The starting design is a 79-residue helical minibinder, modelled against a DUF3168 domain-containing protein from an unclassified Bacteroidota organism and meeting it mainly through helices 2 and 3. All structures and binding effects described here are computed, and none has been measured.

Target sequence: MKRIYEGVAKLIQDNVFEIAWIDQDTGQLEYYTLRPGLDFPAALIDVSYTDCQNNGAGQEQRCTVEINVRLVFEVWSEANMAAPESVRDLALSFYDIIDKVRLALHARKIATGEVLYRTSVRPERREDGLKVFNMSFRCKTTEK

Starting binder sequence: SDAEEIARLQVEIEALVPEVERLVEAVEGSPDAAALFIASIYQALRSGEPASYRKGVRRLRRAVRFLRRQLREQEAARQ

On helix 2, binder Leu36 sits among target Pro41, Phe73, Ser93, Phe94 and Ile97, while binder Ala39 and Gln43 rest on target Trp76. Binder Phe37, Ala63, Phe66 and Leu67 gather around Phe17, in a target loop. Binder Glu28 and Lys55 form salt bridges with target Lys100 and Asp39, respectively. Each variant carries substitutions in the binder and is compared with the best design so far, the incumbent.

Benchmarked against the incumbent, the Ala33Glu/Arg46Ile variant ranks far lower for predicted binding. No reliable pose emerges. In the incumbent, binder Ala33 grazes target Glu18, Asp96, Ile97 and Lys100, so a glutamate there may be crowded and repelled by the acidic neighbours. Binder Arg46 only brushes target Asn80, but its replacement could also contribute.

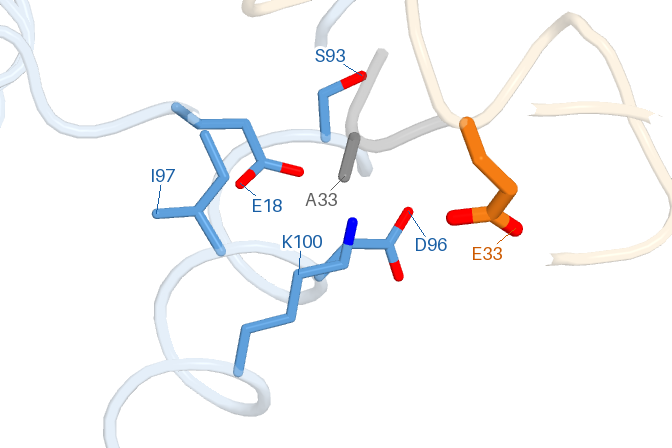
Ala33Glu near target Glu18, Asp96, Ile97 and Lys100, with the old side chain gray, the new one orange and target residues blue. These views use one predicted model apiece and draw its polar contacts as dashes; only those that persist from model to model count as bonds in the text.

For Asp32Ala with Ala35Ser, computed binding is essentially unaltered. Binder Ala32 removes a negative charge beside target Asp96 but only skims target Ser93. Binder Ser35 gives up the alanine's packing on target Val87 for marginal contact with Leu90 and Ser93. A small gain and a small loss may cancel.

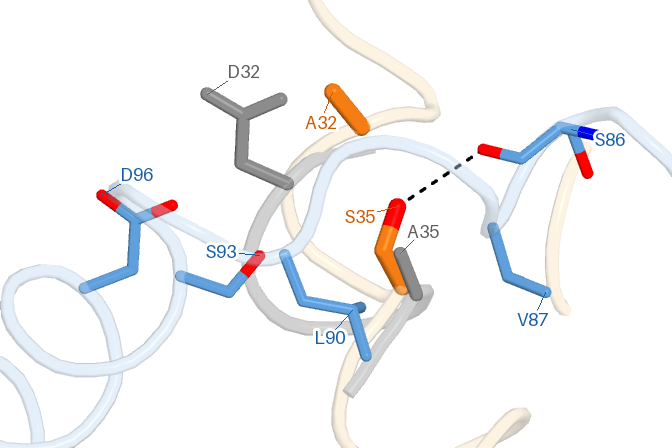
Asp32Ala and Ala35Ser with target Val87, Leu90, Ser93 and Asp96.

After Leu36Phe and Gln43Pro, predicted affinity is lower. Binder Phe36 keeps the leucine's contacts and also reaches target Trp76 and Leu90, whereas Pro43 loses most of the glutamine's packing on that tryptophan. Proline may disturb helix 2, or the ring may fit less well despite touching more.

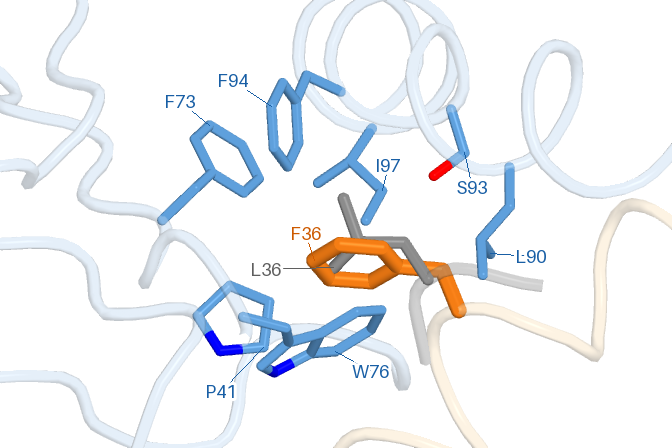
Leu36Phe among target Pro41, Phe73, Trp76, Leu90, Phe94 and Ile97.

Against the target, the Val17Glu/Leu36Lys variant is predicted to perform far worse than the incumbent. Its placement is uncertain. Binder Val17 has only glancing contact with target Pro84, so the likelier cause is Lys36, which would put a charge into the largely hydrophobic pocket lined by target Phe73, Phe94 and Ile97.

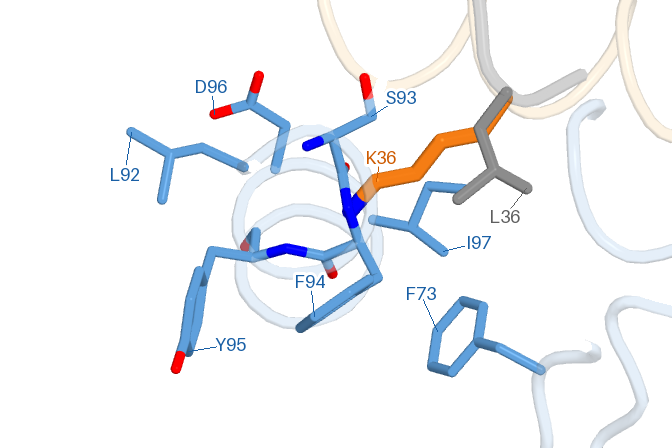
Leu36Lys laid onto the incumbent's pose, near target Phe73, Phe94 and Ile97.

Under Glu28Trp and Ile38Phe, the interface is expected to weaken. Binder Trp28 packs on target Phe17 and Lys100 and removes a like charge near Glu18, but forfeits the salt bridge to Lys100. Binder Phe38 loses the isoleucine's contact with target Val87. These losses apparently outweigh the gains, which include a hydrogen bond from binder Arg69 to the backbone of target Asp14.

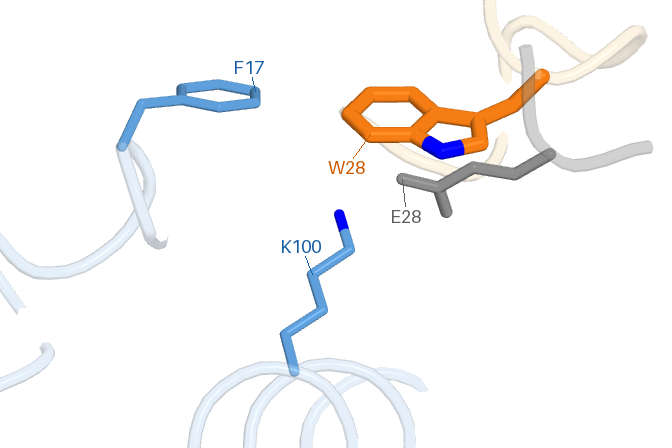
Glu28Trp with target Phe17 and Lys100.

Compared with the incumbent, Asp32Ile/Gln43Glu ranks far lower for predicted binding. The model cannot place it with confidence. Binder Ile32 would bring a branched, nonpolar group beside target Asp96, and Glu43 would put an acid against target Trp76, near Glu74. Either could be responsible.

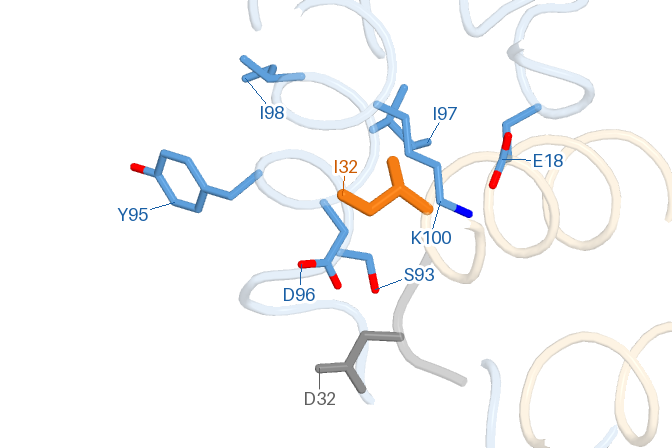
Asp32Ile laid onto the incumbent's pose, near target Ser93, Asp96 and Ile97.

Computed binding for Leu36Val with Phe66Asp is much weaker. There is no dependable pose to inspect. Valine may be too short to fill the leucine's pocket, while binder Asp66 replaces a ring packed on target Asn15 and Phe17 with a small charged group. Both hydrophobic patches are thus altered at once.

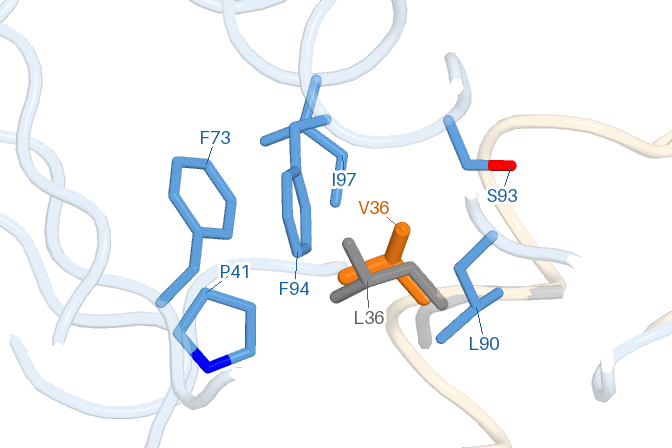
Leu36Val among target Pro41, Phe73, Phe94 and Ile97.

After Leu36Val and Leu67Phe, predicted affinity is far lower. Again no pose is well defined. The recurrence casts suspicion on binder Val36, although a bulkier Phe67 could also disturb the packing that Leu67 makes on target Phe17.

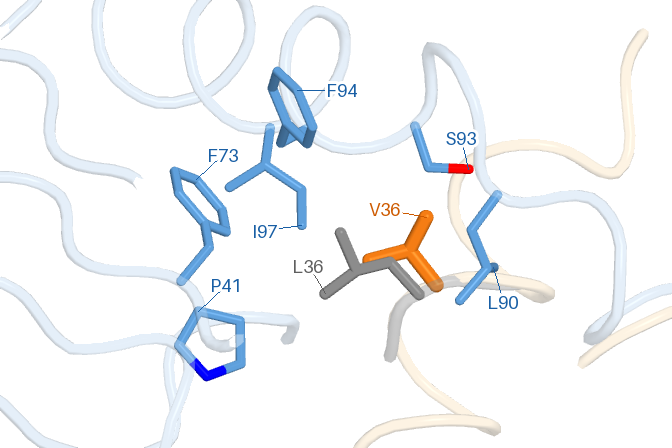
Leu36Val laid onto the incumbent's pose, near target Pro41, Phe73, Phe94 and Ile97.

The Leu36Ile/Gln43Ala variant is predicted to perform on par with the incumbent. Binder Ile36 retains target Pro41, Ser93, Phe94 and Ile97, though not Phe73. Binder Ala43 loses contact with target Trp76, and binder Arg62 loses its hydrogen bond to the backbone of target Gln13. A leucine-sized aliphatic group therefore seems sufficient in the pocket, and the glutamine appears dispensable here.

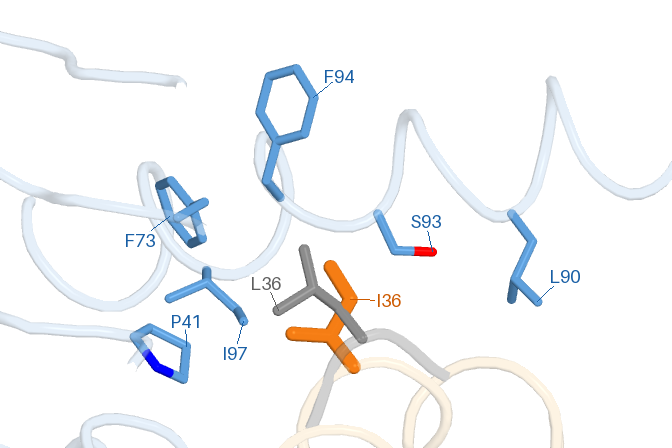
Leu36Ile among target Pro41, Phe73, Ser93, Phe94 and Ile97.

Under Arg62Gly and Phe66Asp, the modelled interface becomes much weaker. No convincing pose remains. Glycine removes binder Arg62's packing and hydrogen bond at target Gln13 and may loosen helix 3. That bond is also lost in the preceding variant without a net penalty, which points more toward binder Asp66 and the missing ring on target Phe17.

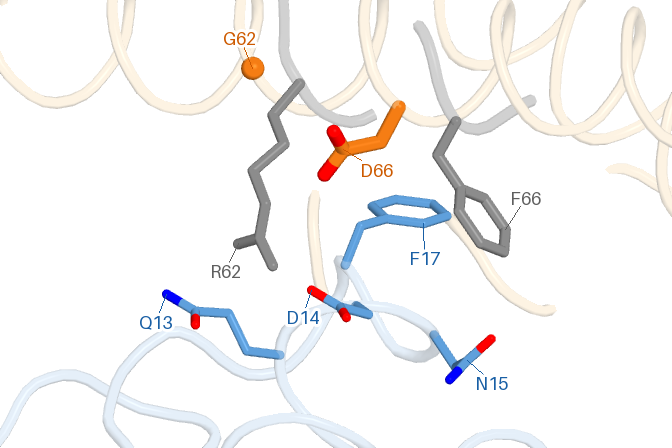
Arg62Gly and Phe66Asp with target Gln13, Asp14, Asn15 and Phe17.

Set against the incumbent, Ser40Asn/Arg59Ala ranks far lower for predicted binding. Its orientation is unresolved. Binder Ser40 lightly touches target Phe40, Pro41 and Trp76, where asparagine may lack room. Binder Ala59 cannot reproduce the arginine's hydrogen bond to the backbone of target Glu18, and is probably too short to pack on Ala20. The two effects cannot be separated.

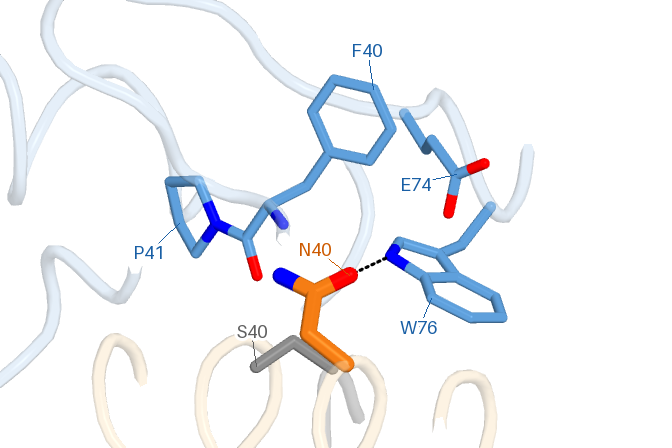
Ser40Asn near target Phe40, Pro41, Glu74 and Trp76.

For Ala33Ser with Ala34Leu, computed binding is much tighter. Where the alanine only grazed the target, binder Ser33 packs on target Asp96 and Ile97, hydrogen-bonds to Lys100 and makes a backbone hydrogen bond with Asp96. Binder Asp32 gains packing on target Leu92 and its own backbone bond to Asp96, and binder Leu36 reaches target Trp76. A small polar residue seems to suit this close, charged site. Binder Leu34, like the alanine, makes no lasting target contact, but it may help shape helix 2. Both substitutions are carried forward in the new incumbent.

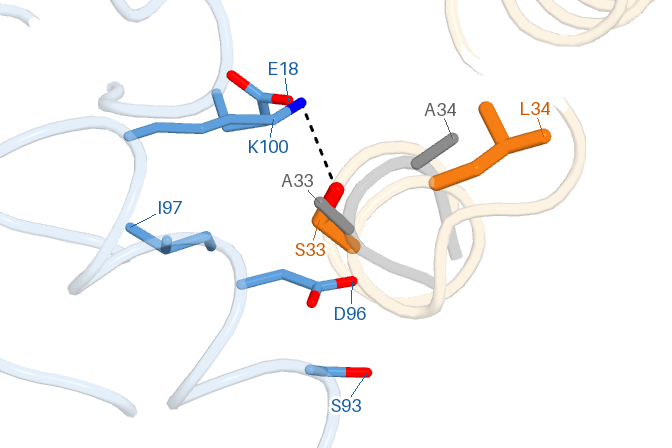
Ala33Ser and Ala34Leu with target Glu18, Ser93, Asp96, Ile97 and Lys100.

After Leu36Gly and Gln43Arg, predicted affinity is far lower. Binder Gly36 trades all of the leucine's packing for a backbone hydrogen bond to target Ser93, and binder Asp32 loses its hold on target Leu92, Ser93 and Asp96. Binder Arg43 keeps target Trp76 and adds a salt bridge to Glu74, which apparently cannot make up for an empty pocket.

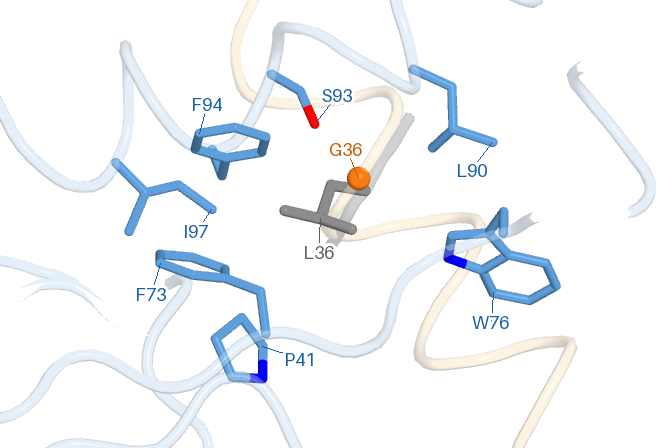
Leu36Gly among target Pro41, Phe73, Trp76, Ser93, Phe94 and Ile97.

Against the target, the Asp32His/Ala35Arg variant is predicted to perform better than the incumbent. Binder His32 removes the negative charge near target Asp89 and Asp96, packs on Asp89, Leu92 and Ser93, and preserves the backbone hydrogen bonds to Ser93 and Asp96. Binder Arg35 forms a salt bridge with target Asp89, where the alanine had no stable contact. Together they plausibly match this acidic helix better, although binder Arg62 loses its bond to target Gln13. This variant becomes the incumbent.

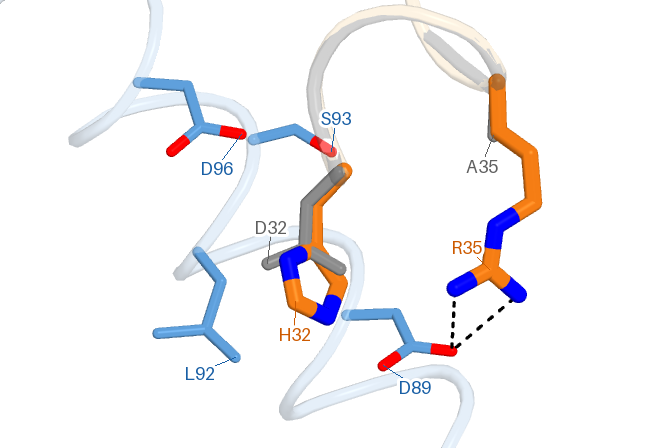
Asp32His and Ala35Arg with target Asp89, Leu92, Ser93 and Asp96.

Under His32Arg and Gln43Arg, the interface is expected to become much weaker. The binder's new arginines form salt bridges with target Asp96 and Glu74, respectively, but the histidine's backbone bonds and packing on Asp89 disappear. Binder Ser33 shifts from target Asp96 toward Glu18, and binder Lys55 loses a hydrogen bond to the backbone of target Ala20. The added ion pairs may come at the cost of close seating.

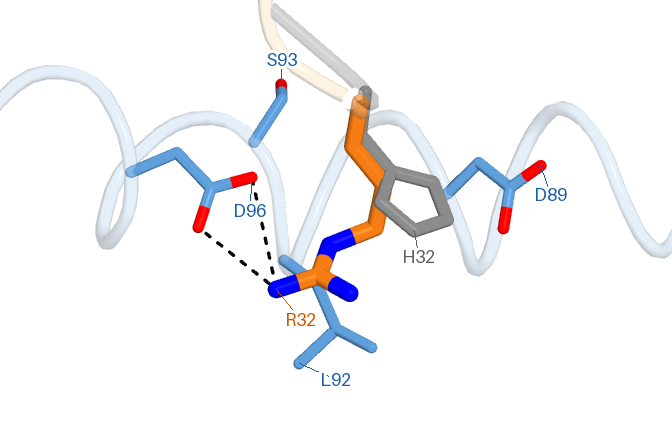
His32Arg with target Asp89, Leu92, Ser93 and Asp96.

Relative to the incumbent, Glu25Arg/His32Arg ranks far lower for predicted binding. Binder position 25 has no persistent target contact with either residue. Binder Arg32 again pairs with target Asp96 but lacks the backbone bond to it, and binder Lys55 again releases target Ala20. Looser seating may contribute, as may the charge reversal within helix 1.

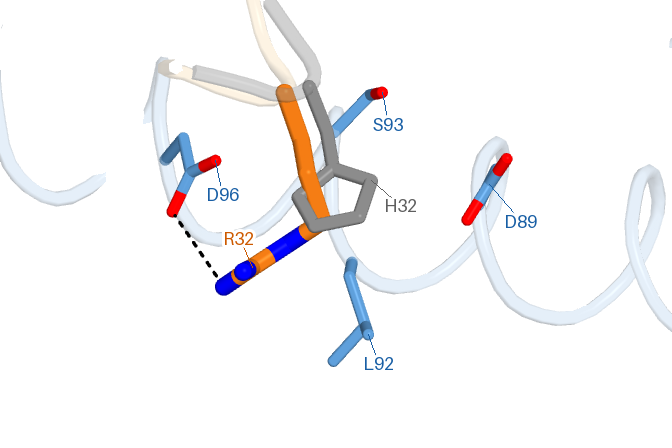
His32Arg, from the Glu25Arg variant, with target Asp89, Leu92, Ser93 and Asp96.

Computed binding for His32Arg with Phe66Ile is about unchanged. Here binder Arg32 pairs with target Asp96 while keeping the backbone bonds to Ser93 and Asp96, so arginine is not invariably costly. Binder Ile66 holds target Asn15 and Phe17 and adds Asp14, and binder Val24 joins the packing on Phe17. These gains may offset the loss of binder Arg35's salt bridge and of binder Ser33's hydrogen bond to target Lys100.

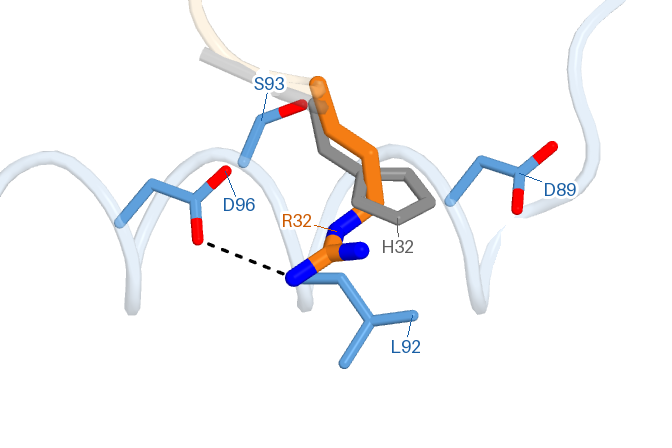
His32Arg, from the Phe66Ile variant, with target Asp89, Leu92, Ser93 and Asp96.

After His32Ser and Leu67Trp, predicted affinity is far lower. Binder Ser32 hydrogen-bonds to target Asp96 but loses the histidine's packing and backbone bonds, and binder Ser33 moves from Asp96 toward target Glu18. Binder Trp67 still packs on target Phe17, with no new partner. The weakened grip on the target helix is a plausible cause, though the tryptophan's bulk may also matter.

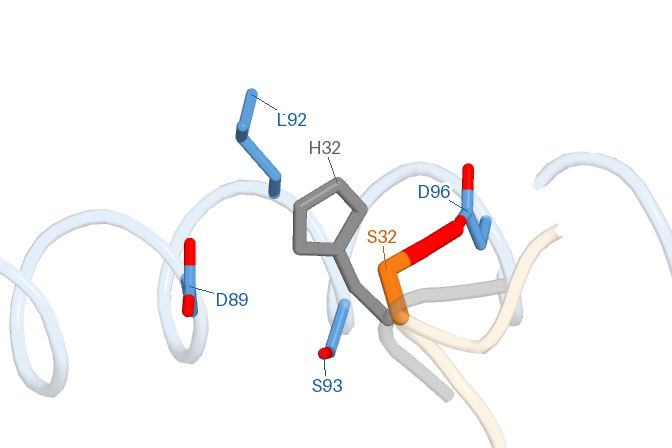
His32Ser with target Asp89, Leu92, Ser93 and Asp96.

The best design overall carries Asp32His, Ala33Ser, Ala34Leu and Ala35Arg. It is predicted to bind far better than the starting design, with a confidently modelled interface.

Final binder sequence: SDAEEIARLQVEIEALVPEVERLVEAVEGSPHSLRLFIASIYQALRSGEPASYRKGVRRLRRAVRFLRRQLREQEAARQ

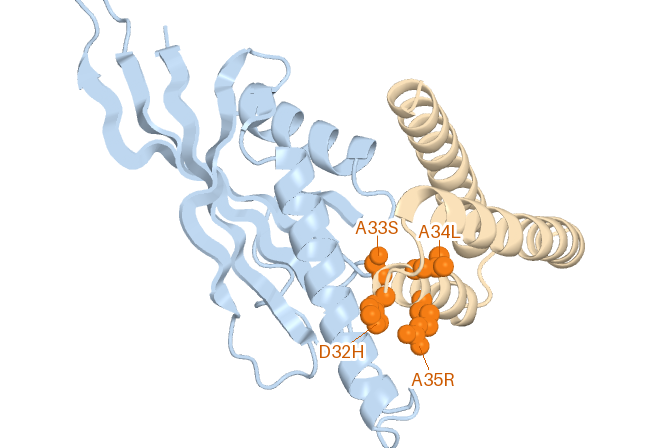
The final complex, with the target pale blue, the binder pale orange and the side chains that differ from the start as orange spheres.

The predictions favor a binder that covers two hydrophobic sites and sits closely against the target's acidic helix. Binder position 36 calls for leucine or isoleucine in the pocket around target Pro41, Phe73 and Ile97. Target Phe17 is best enclosed by nonpolar side chains at binder positions 37, 63, 66 and 67, with phenylalanine or isoleucine at 66. Along the helix, the favored combination is His32, a small polar Ser33 and a basic Arg35 facing target Asp89, together with Leu34 and with backbone hydrogen bonds to target Ser93 and Asp96. Binder Glu28, Lys55 and Arg59 supply polar links to target Lys100, Asp39 and the Glu18 backbone, respectively.

Because every variant pairs two substitutions, the cautions are inferences. The predictions disfavor shrinking or charging binder position 36, placing acids at 33 or 66, and enlarging 67 to an aromatic residue. They also argue against adding salt bridges at the expense of pocket packing or backbone hydrogen bonds.